# Shaping a minibinder for a winged helix-turn-helix regulator

The binder covers a largely helical surface of a winged helix-turn-helix transcriptional regulator from a Leptospiraceae bacterium. Aromatic and aliphatic side chains form much of this surface, with charged groups scattered among them. All structures here are computed, and each effect comes from comparing modelled interfaces rather than from measurement.

Target sequence: MRPKRTDLSEGELDEVFHALADGTRRKMLQMMAAGPCRVGDFTEQFSITAPAISRHLRVLERSGLIRRTVTGRNHQISLRPNALLGIDQWLRQYSAFWEGNLDSLEKYVLKKKNTRK

Starting binder, 94 residues: SELREEVREIYEQLGAIGRKAQVFYYGKLYKEGKLSEEKAKEIIEEAIDLMAEKYGLSREEVREILKEVKEEFGFSESDLFTLLTYFIAVETSQ

Every mutation is made in the binder, on the best design so far, called the current lead.

## Helix 1 and the helix 4 region

Design 1. Binder E2 has no steady target contact. Is E2->L at least as good as the starting design?

Prediction: Yes, it matches it, and the start remains the current lead. Leucine makes no steady contact either, which probably explains the tie.

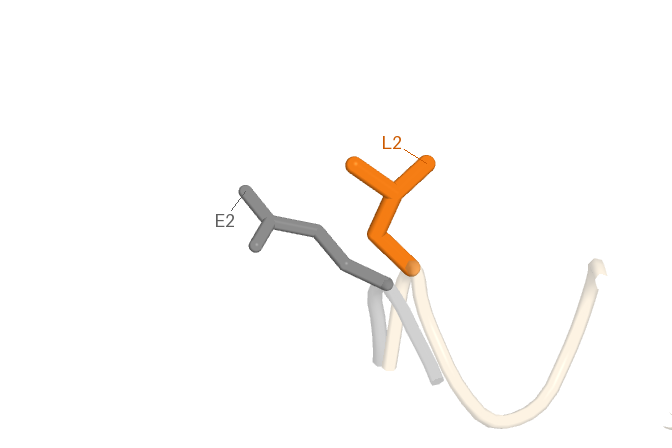
E2->L is shown with no target residue in range, in the close-up colours of gray for old side chains, orange for new and blue for the target. The close-ups each come from a single predicted structure, whose polar contacts are dashed; the text follows the consensus of the predictions, so the two can differ.

Design 2. Binder G15 also lacks a steady partner. Does G15->E cost anything in binding?

Prediction: No, it gains binding and becomes the current lead. Glutamate lies against target R26 and forms a salt bridge, while binder L14 also reaches R26. The charge pair is the likely cause, and glutamate generally suits a helix better than glycine.

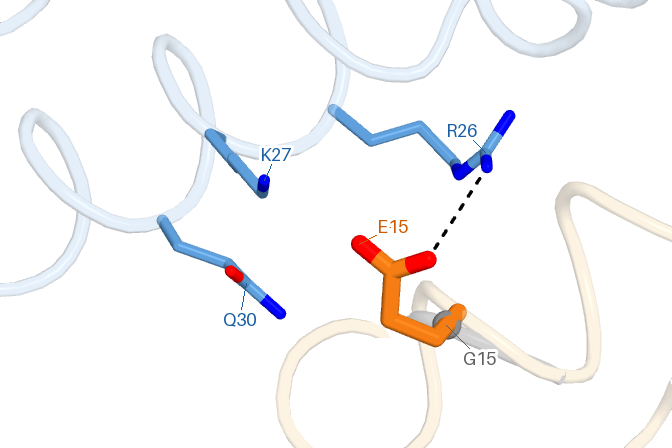
G15->E is shown with target R26, K27 and Q30.

Design 3. Binder F75, in a loop, rests on target W98 and N101. Does F75->M reduce affinity?

Prediction: No, affinity seems steady, and the current lead stays. Methionine only grazes those residues, so the ring's packing appears dispensable.

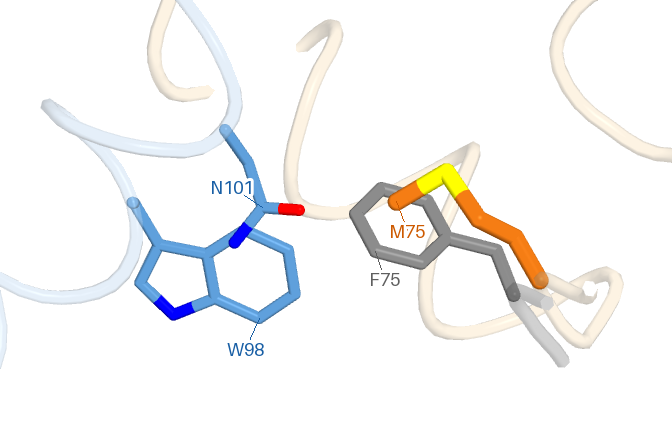
F75->M is shown with target W98 and N101.

Design 4. Binder A21 sits against target F17 and L20, and binder F87 against target L102. With A21->Q + F87->I, does the binder hold on any differently?

Prediction: Yes, it loses hold, so both are dropped. Isoleucine keeps target L102, but glutamine trades target L20 for target A21, and binder Y11 leaves target L79 and L84. A larger residue at 21 may displace helix 1, though neither mutation is isolated.

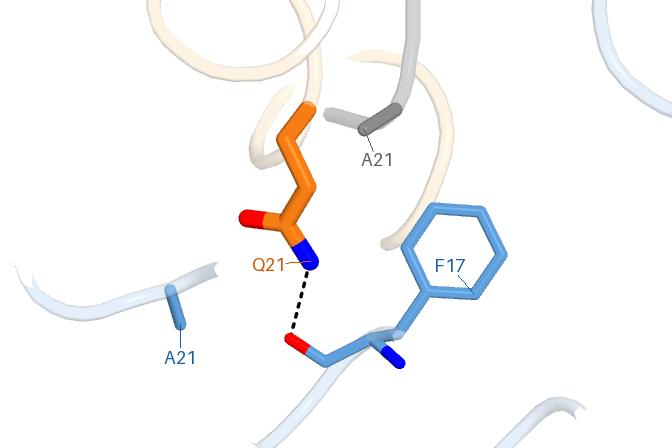
A21->Q is shown with target F17 and A21, the old binder overlaid on the new pose.

## Helices 2 and 3 and the start of helix 1

Design 5. Binder E68 packs against and hydrogen-bonds to target Y108, and forms a salt bridge with target K112. Is the interaction likely to be reinforced by E68->W?

Prediction: Yes, likely reinforced, making this the current lead. Tryptophan gives up both polar links and lies against Y108, while binder Y11 gains target L29 and A33. Broad aromatic contact may be worth more here than an exposed charge pair.

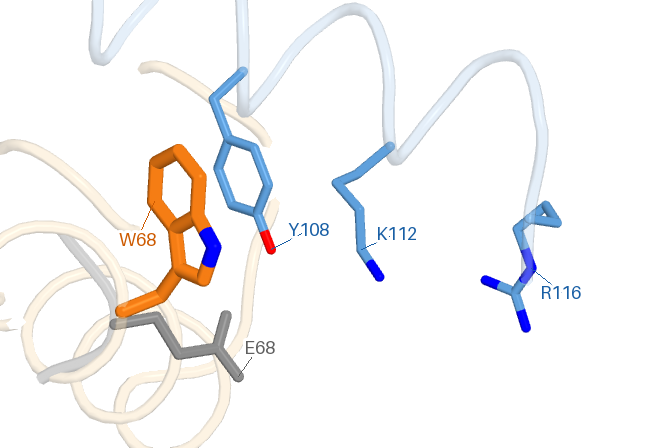
E68->W is shown with target Y108, K112 and R116.

Design 6. Binder L3 just brushes target N82. Does L3->S keep up with the current lead?

Prediction: No, it falls short and is dropped. Serine has no steady partner, and binder Y11 loses target L29. These small shifts do not clearly explain the result.

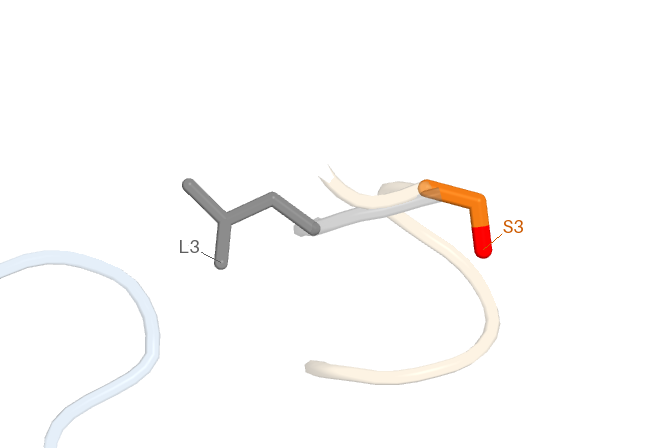
L3->S is shown with the old binder overlaid on the new pose and no target residue in range.

Design 7. Binder Y11 packs against target L29, A33, L79 and L84. Binder Y55 touches target E106 and V109, hydrogen-bonds to E106, and bonds through its backbone to target K113. Does Y11->Q + Y55->W cost any binding?

Prediction: Yes, binding is lost, and the pair is set aside. Tryptophan loses the E106 hydrogen bond but adds target L105. Glutamine only skims target Q30, and binder I10 leaves target L84 and L85. In this combination, the vacated hydrophobic patch may be poorly refilled.

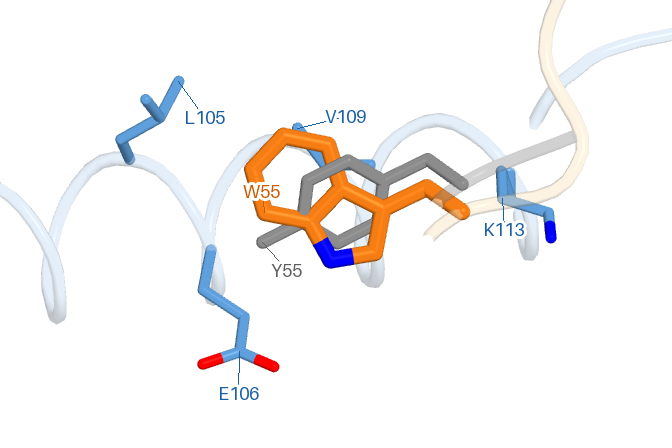
Y55->W is shown with target L105, E106, V109 and K113.

Design 8. Binder I10 rests on target L84 and L85, while Y11 and Y55 start as just described. Does I10->L + Y11->Q + Y55->W reduce affinity?

Prediction: Yes, affinity seems to decrease, so the current lead stays. Tryptophan sits as in design 7, leucine meets target A33, and glutamine hydrogen-bonds to the backbone of target Q30. Binder L14 gains target L84 but loses R26, so the shifted helix may still fit imperfectly.

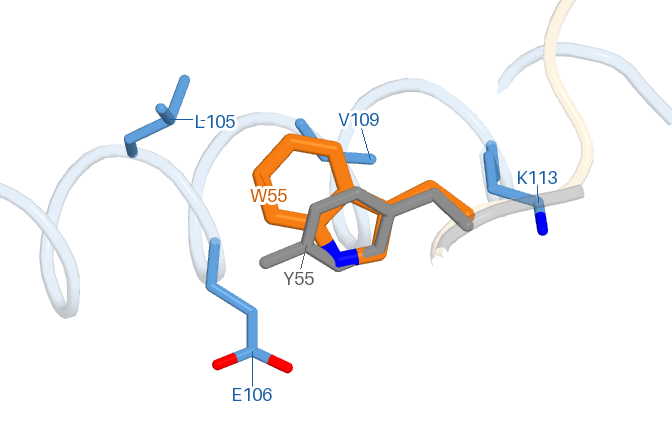
Y55->W is shown in this triple mutant with target L105, E106, V109 and K113.

Design 9. Neither binder E2 nor A16 steadily touches the target. Does E2->L + A16->R change the binder's hold?

Prediction: Yes, it loosens, and the pair is dropped. Leucine again has no partner. Arginine forms a salt bridge with target D88 but comes close to target R92, whose like charge may offset the benefit.

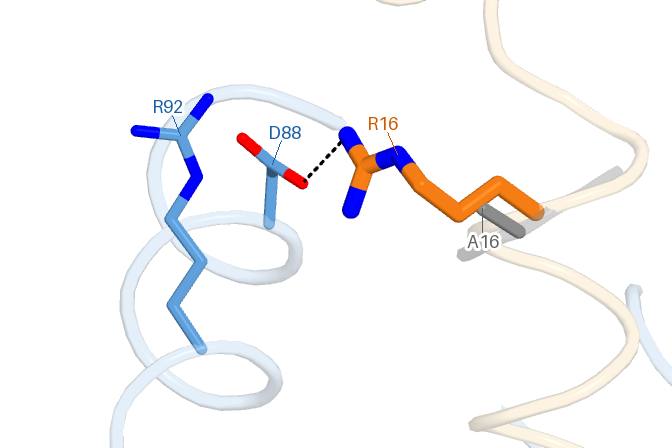
A16->R is shown with target D88 and R92.

Design 10. Binder L66 grazes target L105. Is L66->I likely to reinforce the interaction?

Prediction: No, it is likely left as is, and the current lead stays. Isoleucine has no steady target contact, suggesting this position contributes little directly.

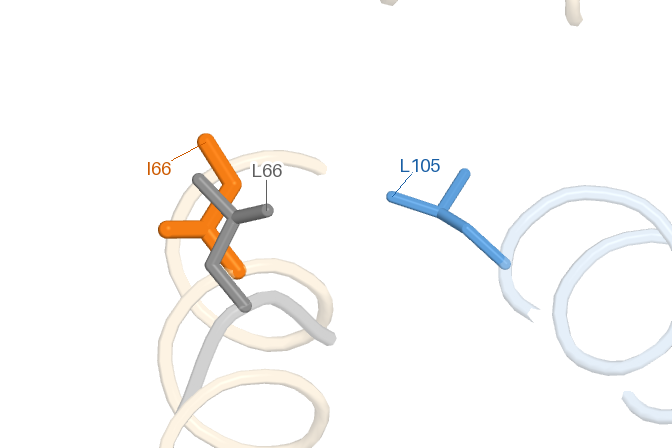
L66->I is shown with target L105.

## The central face of helix 1

Design 11. Binder E2 is free of contacts, Y11 covers target L29, A33, L79 and L84, and binder L14 touches target R26, L29 and Q30. Does E2->L + Y11->Q + L14->I measure up to the current lead?

Prediction: Yes, and it surpasses it, so all three carry forward. Isoleucine keeps the old partners and adds target L84. Glutamine and target Q30 form hydrogen bonds involving each other's backbones, binder V7 and I10 settle on target A33, and L2 stays free. Since Y11->Q also appears in weaker designs, it may need the branched isoleucine beside it, though no mutation earns sole credit.

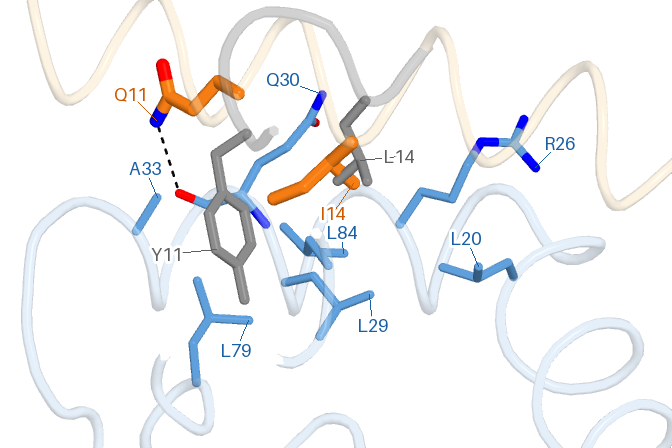
L14->I + Y11->Q is shown with target L20, R26, L29, Q30, A33, L79 and L84.

Design 12. Binder K20 lies along target L91 and S95, and binder Y25 covers target F17, H18 and A21. Is there a binding cost to K20->Q + Y25->R?

Prediction: Yes, binding weakens, and neither is kept. Glutamine retains L91 and hydrogen-bonds to S95. Arginine loses target A21, and binder Q22 loses its hydrogen bond to that residue's backbone. The aromatic ring may fit this patch better.

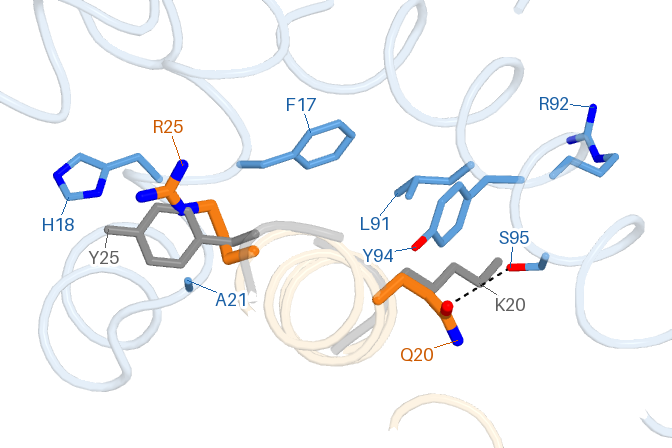
Y25->R + K20->Q is shown with target F17, H18, A21, L91, R92, Y94 and S95.

Design 13. Binder A21 nestles against target F17 and L20. Binder K28 forms a salt bridge with target E10 and touches target D14. Does A21->M + K28->R lower affinity?

Prediction: Yes, affinity seems to fall sharply, and both are dropped. Arginine still bridges an acid, now D14. Methionine reaches target V16, F17 and L91, but binder Q22 loses target A21 and binder F24 loses F17. As in design 4, extra bulk at 21 is a plausible but unisolated cause.

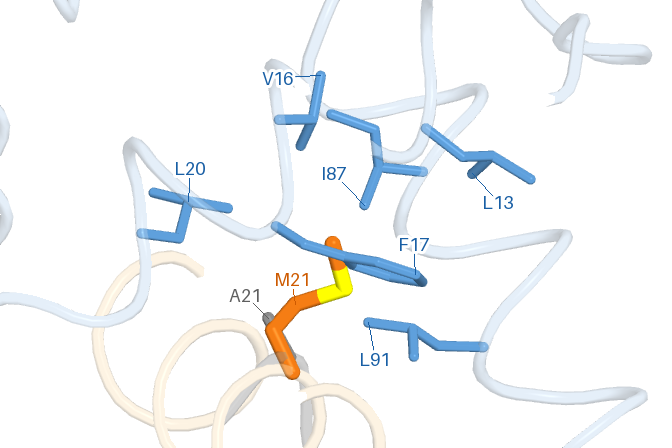
A21->M is shown with target L13, V16, F17, L20, I87 and L91.

Design 14. Binder F24 packs among target F17, L91, Y94 and W98. Binder Y55 still contacts target E106, V109 and K113. With F24->R + Y55->W, does the binder hold on differently?

Prediction: Yes, it holds on better and becomes the current lead. Arginine lies against target F17, W90 and Y94 and forms salt bridges with target E10 and D14. Tryptophan again adds target L105 while losing the E106 hydrogen bond. Arginine's long stem and charged tip plausibly suit aromatics bordered by acids, but the two contributions cannot be separated.

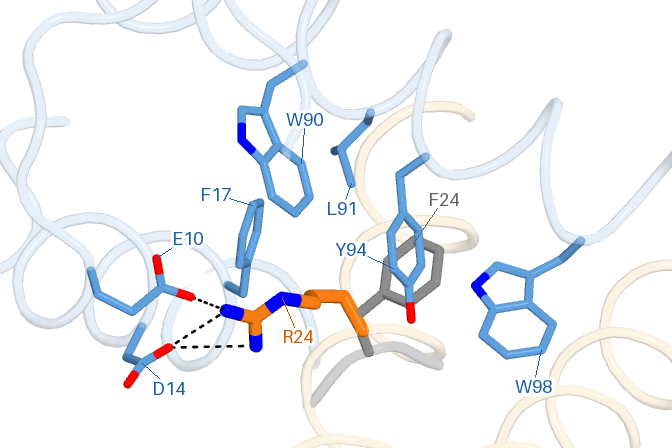
F24->R is shown with target E10, D14, F17, W90, L91, Y94 and W98.

Design 15. Binder Q22 touches target A21 and hydrogen-bonds to its backbone. Does Q22->R strengthen the interaction?

Prediction: No, it is likely unchanged, and the current lead stays. Arginine keeps the packing without the hydrogen bond, so that bond alone appears inessential.

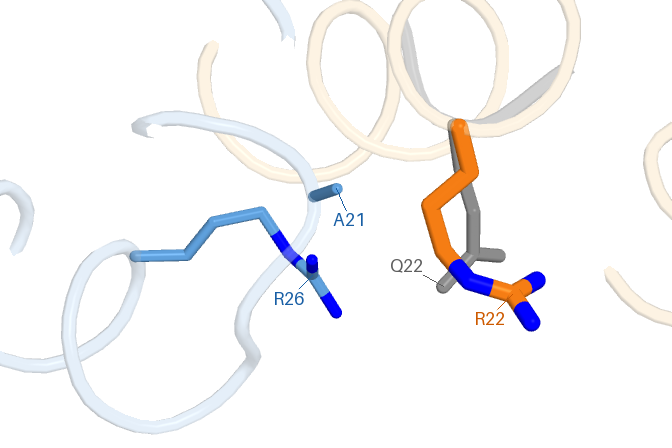
Q22->R is shown with target A21 and R26.

## The flanks of the interface

Design 16. Binder Q13 brushes target D88, binder K28 now bridges target E10 and D14, and binder D79 grazes target W98. Does Q13->F + K28->Q + D79->H at least equal the current lead?

Prediction: No, it falls short, and none is kept. Phenylalanine meets target L84 and D88, and histidine touches target F97 and W98 and hydrogen-bonds to N101. However, glutamine has no steady partner, and binder F75 leaves W98 and N101. The lost salt bridges may outweigh the added packing.

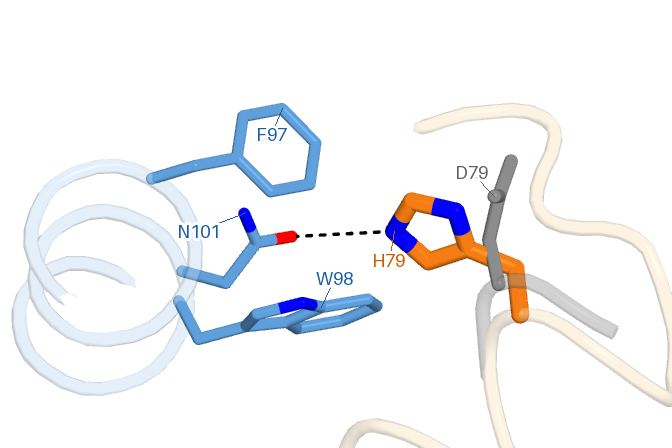
D79->H is shown with target F97, W98 and N101.

Design 17. Binder I10 touches target A33, while binder A16 and L66 have no steady partners. Does I10->L + A16->R + L66->I cost any binding?

Prediction: No, binding holds, and the current lead stays. Leucine adds target L79, and isoleucine remains free. Arginine again sits between target D88 and R92, where attraction and repulsion may cancel.

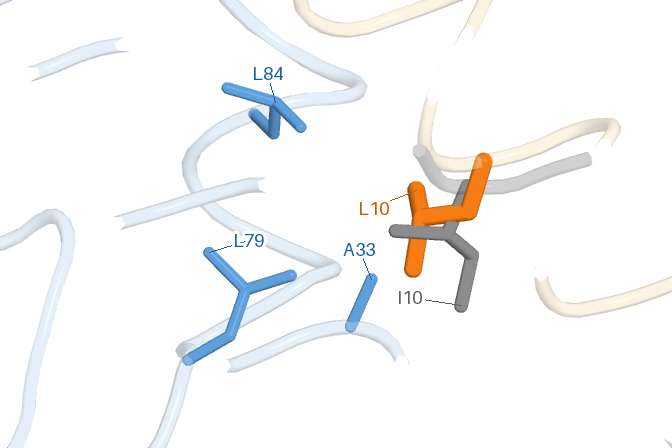
I10->L is shown with target A33, L79 and L84.

Design 18. Binder I10 rests on target A33, and binder I65 on target Y108 and V109. Does I10->R + I65->M reduce affinity?

Prediction: No, affinity seems steady, so the current lead is retained. Arginine keeps A33 and methionine adds target L105, while binder K20 loses target S95. Both positions appear tolerant of longer side chains.

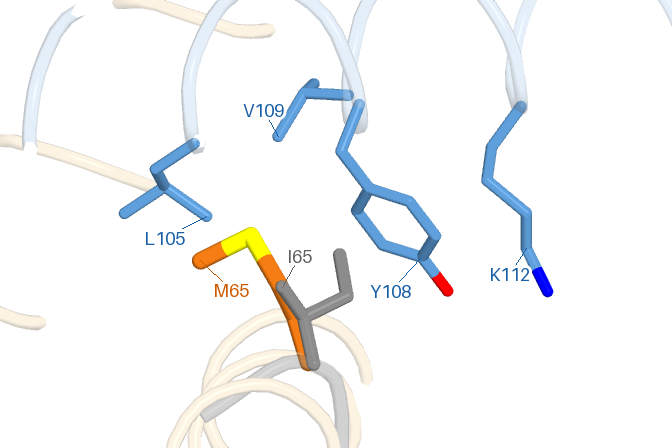
I65->M is shown with target L105, Y108, V109 and K112.

Design 19. Binder I14 packs against target R26, L29, Q30 and L84, binder E15 bridges R26, and binder Q22 bonds to target A21. Does I14->A + E15->L + Q22->M alter the binder's hold?

Prediction: Yes, it loses much of its hold, and all three are dropped. Alanine only skims L84, leucine touches R26 and Q30 without a salt bridge, and methionine keeps only the packing on A21. Binder R19 also approaches the like-charged R26. Lost hydrophobic filling and poorer charge matching probably act together.

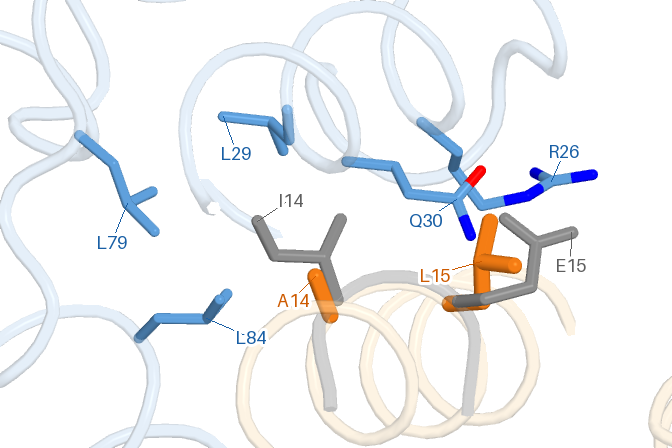
I14->A + E15->L is shown with target R26, L29, Q30, L79 and L84.

## The whole interface

Design 14 is the best overall, carrying E2->L + Y11->Q + L14->I + G15->E + F24->R + Y55->W + E68->W. Its modelled interface is confident, and it is predicted to bind far better than the start.

Final binder: SLLREEVREIQEQIEAIGRKAQVRYYGKLYKEGKLSEEKAKEIIEEAIDLMAEKWGLSREEVREILKWVKEEFGFSESDLFTLLTYFIAVETSQ

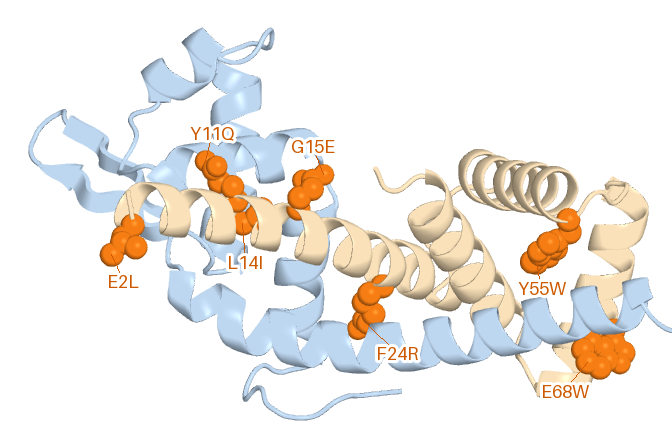
The final complex has the target in pale blue, the binder in pale orange and the changed side chains as orange spheres.

Along binder helix 1, the predictions favor an acid at 15 facing target R26, and positive side chains at 24 and 28 facing target E10 and D14. They favor isoleucine at 14 against target L29 and L84, with glutamine at 11 bonding to target Q30, although that support comes only from combinations. Alanine at 21 and tyrosine at 25 appear to suit the patch around target F17.

Elsewhere, the predictions favor tryptophan at 68 against target Y108, and accommodate another at 55 near target L105 and V109. Binder L83 and Y86 cover target W98 and L102 in the model, but their importance is untested.

The predictions argue against serine at 3 and, less directly, against enlarging 21, shrinking 14, or removing the charges at 15 and 28. Arginine at 16, close to target R92, shows no predicted benefit.